The target is a putative ribosomal subunit interface protein from Oxalobacter: MAPTIITKGIKAGEAIQEYIQERMDTMLSHTQNSIDYIMIRLSDTNRIKSGFKKRCLIQLSLPGMSPIVVTEFAADMKSAFDSATRRASRLLNKTLSKAKEISHTTMPLYINRPILDLN

The starting design is a 94-residue minibinder: SEAEEELVKFILTDQVNQLIQDILIFLMDLLEKLEDEGDPADDEKMELIVDLLFYYGKQQWEFYDNADKMSVEELQETKAAAETAKAEVEALAN

Modelled complex:
């Protein structure tokens, strides 16, 4: 699947888009039917004086679950994206493994039964 | 029952994750809004927002690494803390 790429302060040329697609394909190699869409925000700003000015946010939309959102900062955009991708992949795999464990548990049908209402 | 407790922990974990992610999205959106407006009076606020993004990014990782080991009570306390943090972060837009 092709990610939605949103940029600010940079232009995502074909080489960057191809790199992103390759990394997303690798991340999804065994999980591609578990994600509705991928959104990637790449930002570069000169107003932040702290040393990590390139920003990457990755959002993975999971059907029936909260999305996975990660943010990373680095001195260069490739490093920010690579780090964000690594974090997103780890969180995705952990989330899917936990959801699979729950679905394999034999449970009575709980139609209209909230398990816990905390609000 | 043990099965009910595991499902409760799963739901609470998801709720805490969503709260932390809401904080990260809000901070990123606010940072970019202030950047677009270009008012130099906001420079210190923008640096604070970057610091908060690092802090809550680290909190996200720590939670993901530890959630499996937390009791229902610990997860409920974490959820309440995250709700408070979200309200405080949202107040930065005022």
């Amino acid at each position: 699947m092709a990610p939605t790429i949103i940029t600010k302060g940079i232009k995502a040329g074909e080489a960057i888009q191809e790199y992103i697609q390759e990394r997303m394909d690798t991340m999804l190699s065994h999980t591609q039917n578990s994600i509705d869409y991928i959104m990637i925000r790449l930002s570069d700003t000169n107003r932040i004086k702290s040393g990590f000015k390139k920003r990457c946010l990755i959002q993975l939309s999971l059907p029936g679950m909260s999305p996975i959102v990660v943010t990373e900062f680095a001195a260069d955009m490739k490093s920010a994206f690579d780090s964000a991708t690594r974090r997103a992949s780890r969180l995705l795999n952990k989330t899917l493994s936990k959801a699979k464990e729950i679905s394999h548990t034999t449970m009575p049908l709980y139609i209209n039964r909230p398990i816990l209402d905390l609000n | 029952s043990e099965a009910e407790e595991e499902l409760v922990k799963f739901i609470l974990t998801d709720q805490v994750n969503q709260l932390i992610q809401d904080i990260l999205i809000f901070l990123m959106d606010l940072l970019e809004k202030l950047e677009d407006e270009g008012d130099p009076a906001d420079d210190e606020k923008m640096e604070l927002i970057v610091d908060l993004l690092f802090y809550y990014g680290k909190q996200q990782w720590e939670f993901y690494d530890n959630a499996d080991k937390m009791s229902v009570e610990e997860l409920q306390e974490t959820k309440a803390a995250a709700e408070t943090a979200k309200a405080e972060v949202e107040a930065l837009a005022n």

The site spans a set of target strands, their adjoining loops and a neighbouring helix. The strands offer both basic side chains (Lys8, Arg41, Arg55) and nonpolar ones (Leu57, Val69, Phe73), while the target helix presents Arg87, Arg90, Leu91, Lys94 and Lys98. The binder lays its first two helices across this surface. All structures and binding changes described here are computational predictions, not experimental observations. Each candidate is compared with the template, meaning the best design so far.

The first candidate, K79R, is predicted to be tolerated. Position 79 is on the binder's third helix, where neither lysine nor arginine keeps a lasting contact with the target. The starting design remains the template.

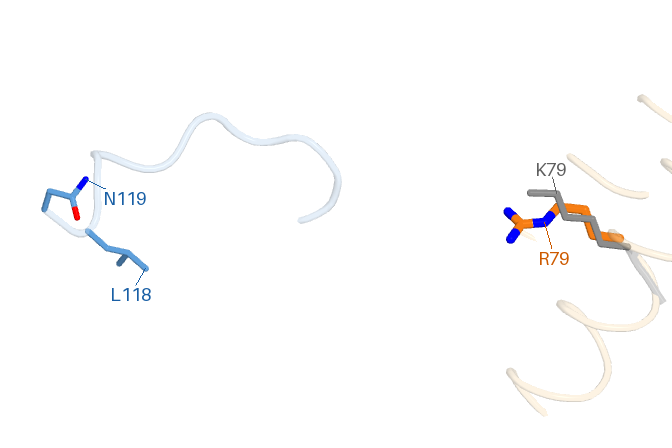
K79R near target Leu118 and Asn119, with the old side chain in gray, the new one in orange and target residues in blue. Dashes in these pictures mark polar contacts in a single prediction; some don't hold up in repeat predictions, and the text doesn't count them.

With D14S + L53F, the modelled interaction hardly changes. On helix 1, serine gives up the hydrogen bond from binder Asp14 to target Ser66. On helix 2, Phe53 keeps the leucine's contact with target Phe73 and also reaches Thr71. A loss and a gain may cancel, or both may be unimportant. Neither mutation is kept.

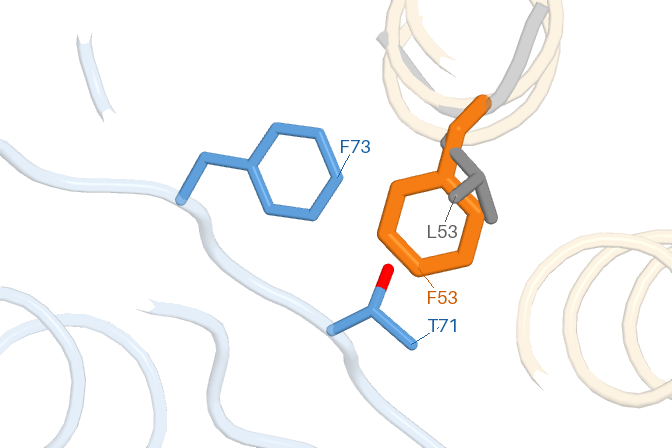
L53F beside target Thr71 and Phe73.

L31E + D68Y is predicted to be severely damaging. In the template, binder Leu31 rests against target Arg55, and binder Asp68 only grazes target Lys94 and Lys98. The candidate cannot be placed reliably on the target, so there are no new contacts to interpret. A glutamate near an arginine might look attractive, but it also removes nonpolar packing. Either mutation could be responsible.

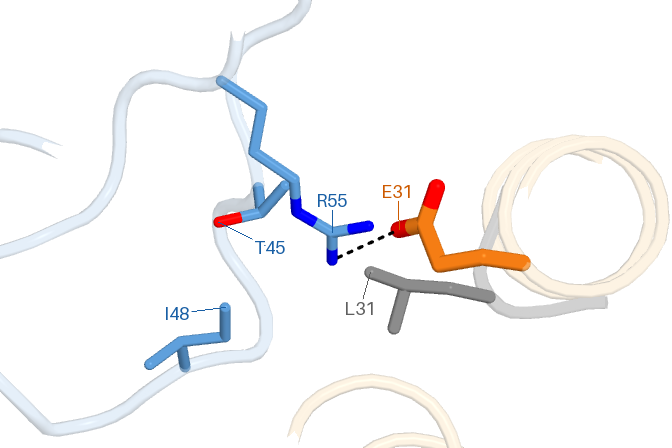
L31E with target Thr45, Ile48 and Arg55.

L7I leaves predicted binding about where it was. Leu7, early in binder helix 1, brushes target Ile102, whereas isoleucine settles against target Met107 and Tyr110. The new packing brings no evident benefit, and the template keeps leucine.

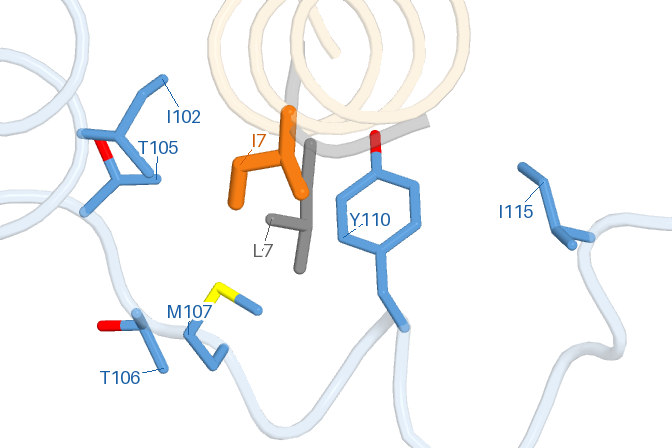
L7I among target residues including Ile102, Met107 and Tyr110.

D29M is predicted to strengthen binding. Asp29 on binder helix 1 forms a salt bridge with target Arg41, and methionine exchanges this for packing against Leu118 near the target's C terminus. Elsewhere, binder Glu35 loses its hydrogen bond to target Thr45, and binder Asp65 its salt bridge to target Arg90. The hydrophobic contact may outweigh these polar losses, though the contacts alone do not make that obvious. This candidate becomes the template.

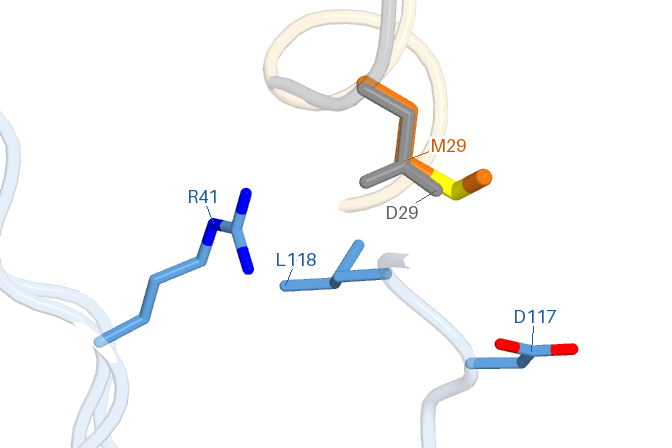
D29M with target Arg41, Asp117 and Leu118.

The modelled interaction gets weaker with Q21W. Binder Gln21, in the middle of helix 1, hydrogen-bonds to the backbone of target Pro67 and Val69 while lying against Ile68 and Val69. Tryptophan spreads over the target from Ser66 to Val69 and keeps the bond to Val69, but loses the one to Pro67. A glutamine amide can both donate and accept hydrogen bonds, which probably suits this exposed backbone better than an indole that only donates.

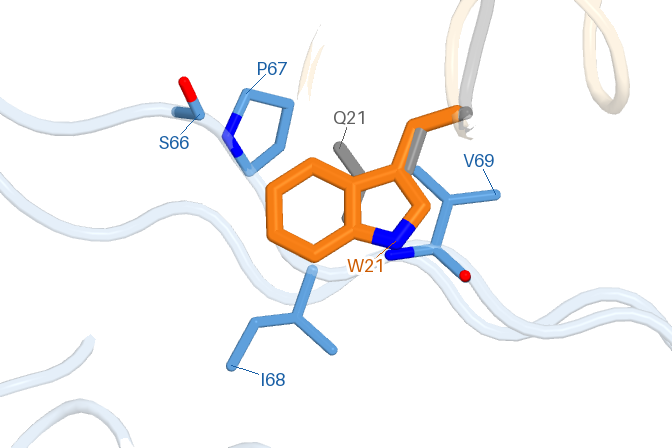
Q21W along target Ser66, Pro67, Ile68 and Val69.

Y64Q is predicted to be neutral. Tyr64 on binder helix 2 lies against target Leu91 and Lys94. Glutamine retains the Leu91 contact and the backbone hydrogen bond to Lys94, and adds packing and a hydrogen bond with target Arg87. The aromatic ring therefore seems dispensable here, but with nothing gained, tyrosine stays.

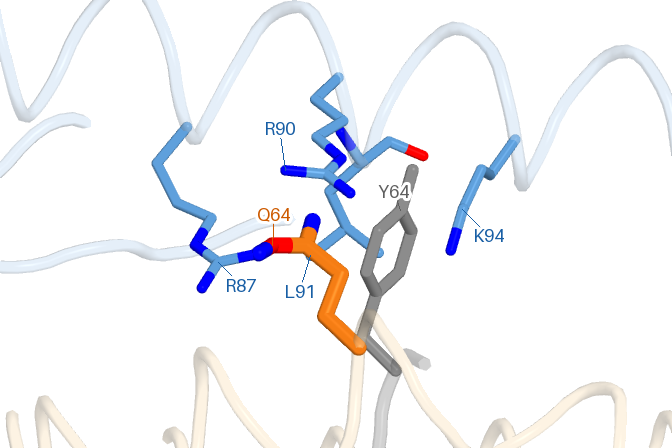
Y64Q facing target Arg87, Arg90, Leu91 and Lys94.

D22Y + D68R is predicted to weaken binding. In the current template, binder Asp22 pairs with target Arg113, and binder Asp68 with target Lys98. The new tyrosine finds no stable partner, while the arginine forms a salt bridge with target Glu101 instead. Removing acids from a binder that faces so many basic residues is a plausible cost, although it cannot be assigned to either position alone.

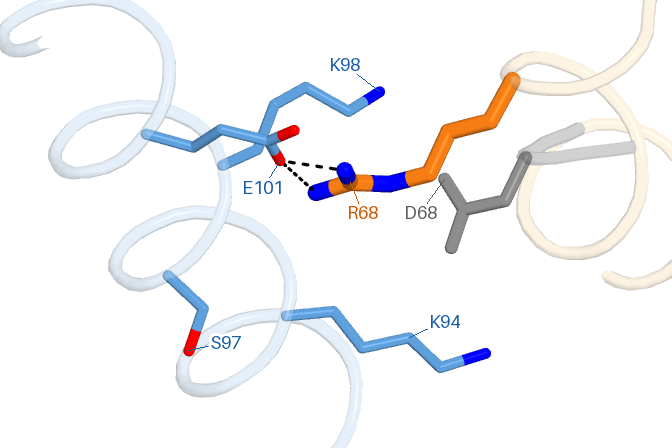
D68R near target Lys94, Ser97, Lys98 and Glu101.

For L24H + Y64L, the modelled interaction is weaker than the template's. Binder residue 24 only skims target Thr71, whether leucine or histidine. Binder Leu64 preserves the tyrosine's contacts and adds one with target Arg90, so the interface does not explain the decline. A polar histidine might disturb packing within the binder, but that mutation is not tested alone.

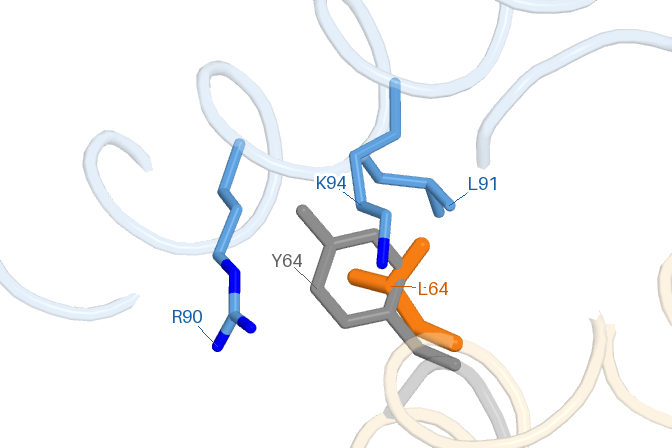
Y64L against target Arg90, Leu91 and Lys94.

E32R is predicted to weaken binding sharply. Glu32 on binder helix 1 sits in a basic cluster on the target, forming salt bridges with Arg41 and Arg55, hydrogen-bonding to Ser43 and leaning on Lys8. Arginine loses these interactions and brings a positive charge close to target Arg41. The nearby salt bridge from binder Asp36 to target Lys8 also goes. Attraction has apparently turned into repulsion.

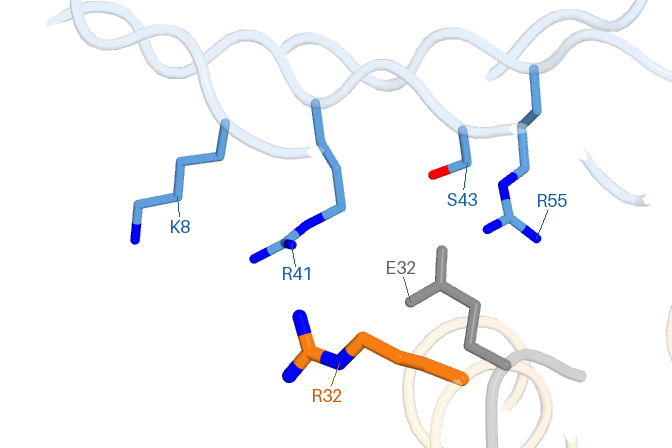
E32R among target Lys8, Arg41, Ser43 and Arg55.

E32L, at the same position, is predicted to be highly damaging. No dependable binding arrangement emerges, so the leucine's contacts cannot be read. Because leucine is uncharged, the result suggests that losing the carboxylate's salt bridges and hydrogen bond is very costly even without added repulsion.

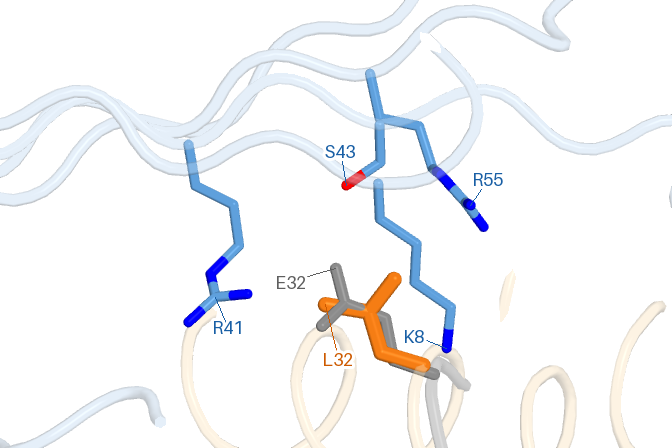
E32L with target Lys8, Arg41, Ser43 and Arg55.

Predicted binding weakens with L34D. Binder Leu34, near the end of helix 1, hydrogen-bonds through its backbone to target Arg47. With aspartate that bond disappears, as does the packing of binder Glu47 against target Ile48. Since the original contact uses the main chain, the effect is probably indirect: aspartate favors helices less than leucine and may shift how this end of the binder meets the target loop.

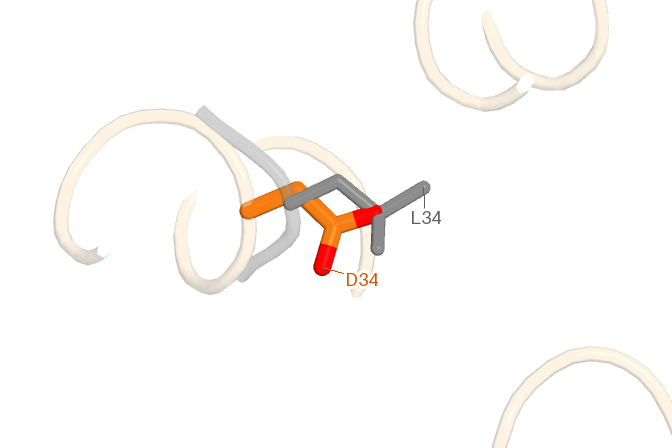
L34D, with no target residue close enough to be drawn.

M28W is predicted to be strongly advantageous. Met28 on binder helix 1 lies over the target strands, touching Arg55, Leu57 and Thr71. Tryptophan keeps those partners and extends to target Arg41 and Cys56. Its broad, flat ring likely covers this patch more fully, since an indole packs well against both leucine and arginine side chains. The gain comes even though binder Glu32 loses its hydrogen bond to target Ser43. The template now carries D29M + M28W.

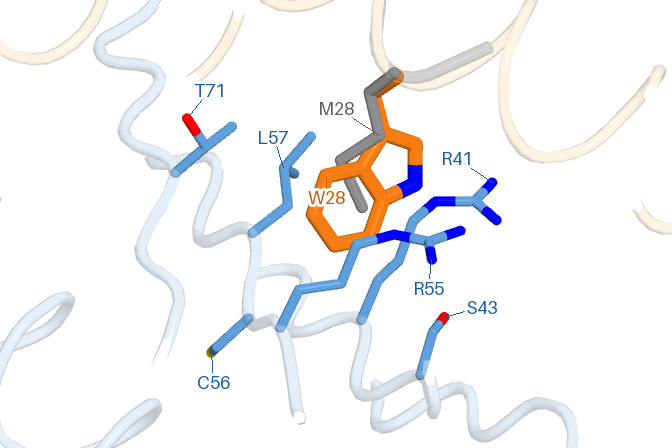
M28W over target Arg41, Ser43, Arg55, Cys56, Leu57 and Thr71.

With M29D + W61D, the modelled interaction gets stronger. In the template containing Trp28, binder Met29 no longer holds a persistent target contact, and returning to aspartate restores the salt bridge with target Arg41. On helix 2, binder Trp61 lies against target Arg87 and Arg90, whereas Asp61 forms salt bridges with both. Each mutation puts an acid beside positive charge, but their contributions cannot be separated. The earlier advantage of methionine at position 29 may have depended on its neighbours, or its loss may be masked here. Both mutations enter the template.

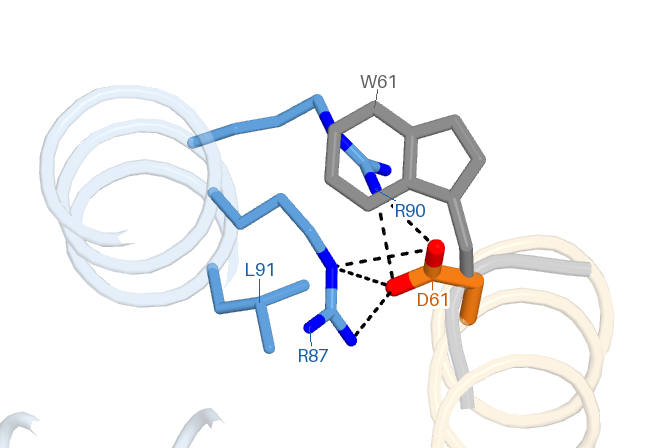
W61D beside target Arg87, Arg90 and Leu91.

I11W is predicted to be tolerated, without benefit. Ile11 on binder helix 1 makes only glancing contact with target Tyr110, and tryptophan is similarly marginal against target Ile115. The larger ring seems to find little surface to cover, and it is not retained.

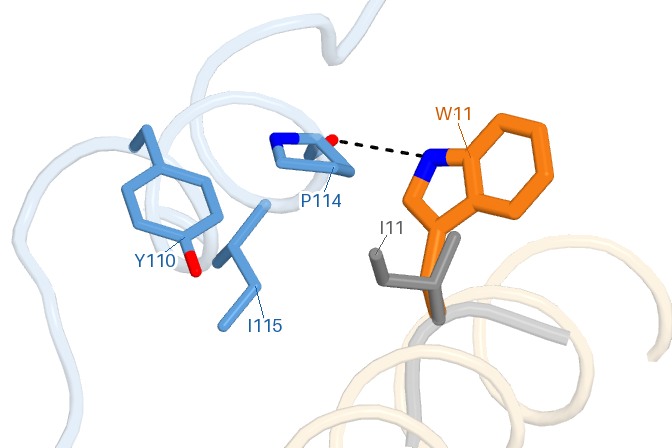
I11W near target Tyr110, Pro114 and Ile115.

D39N makes no appreciable difference to predicted binding. This residue lies in the loop between the binder's first two helices and hydrogen-bonds to target Arg47 through its backbone. Asparagine does the same, which suggests that the side-chain charge matters little here. The template keeps aspartate.

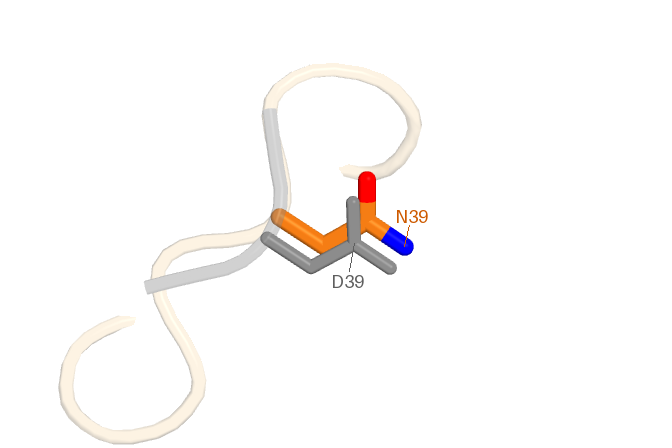
D39N, with no target residue near enough to appear.

Q21L + E32Y is predicted to be damaging. Binder Leu21 touches target Pro67 and Val69 but cannot make the glutamine's hydrogen bonds to their backbone. Binder Tyr32 stays against target Lys8 and adds a backbone hydrogen bond to it, yet loses the salt bridge to target Arg41 and the hydrogen bond to Ser43, which this template had regained. New contacts from binder Glu35 to target Lys8 and Thr45 apparently do not compensate. The result agrees with the single mutations at both positions, without showing which matters more.

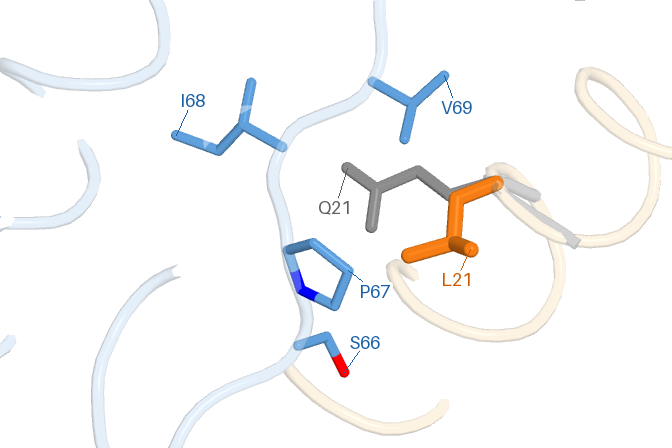
Q21L along target Ser66, Pro67, Ile68 and Val69.

The best design overall differs from the start by M28W + W61D, position 29 having returned to aspartate. It is predicted to bind much more strongly than the start, with a confidently modelled interface. Its sequence is: SEAEEELVKFILTDQVNQLIQDILIFLWDLLEKLEDEGDPADDEKMELIVDLLFYYGKQQDEFYDNADKMSVEELQETKAAAETAKAEVEALAN

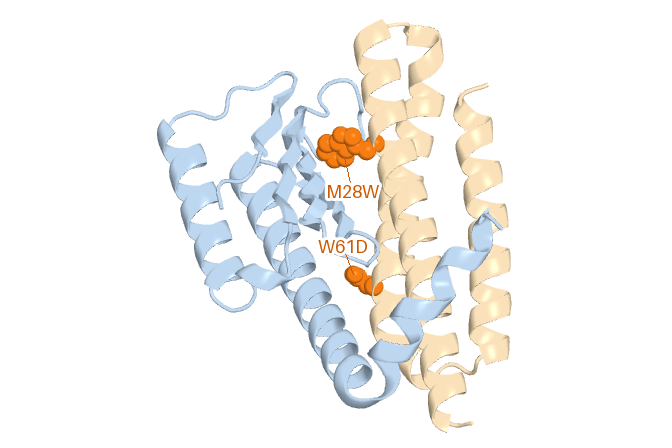
The final complex, with the target in pale blue, the binder in pale orange and the side chains that differ from the start as orange spheres.

Against this target, the predictions favor a binder that combines broad packing over the strands with acids aimed at the basic side chains. On binder helix 1, that means a large aromatic at position 28 to cover the patch around target Arg55 and Leu57, glutamate at 32 beside target Arg41, and glutamine at 21 to hydrogen-bond to the backbone of target Pro67 and Val69. Aspartates at binder positions 29 and 61 are favored as a pair, the first facing target Arg41 and the second Arg87 and Arg90. The modelled interface also rests on binder Phe10 against the target helix, and on binder Val50, Leu53 and Phe54 around target Phe73, although of these only position 53 is varied.

Binder positions 7, 11, 39, 64 and 79 each accept a substitution with little predicted effect, so added bulk or extra contacts do not by themselves bring a gain. The predictions argue against a positive or hydrophobic residue at 32, against trading the amide at 21 for bulk, and against aspartate in place of Leu34. With less certainty, because the evidence comes from paired mutations, they also discourage polar replacements for binder Leu24 and Leu31 and removal of the acids at 22 and 68.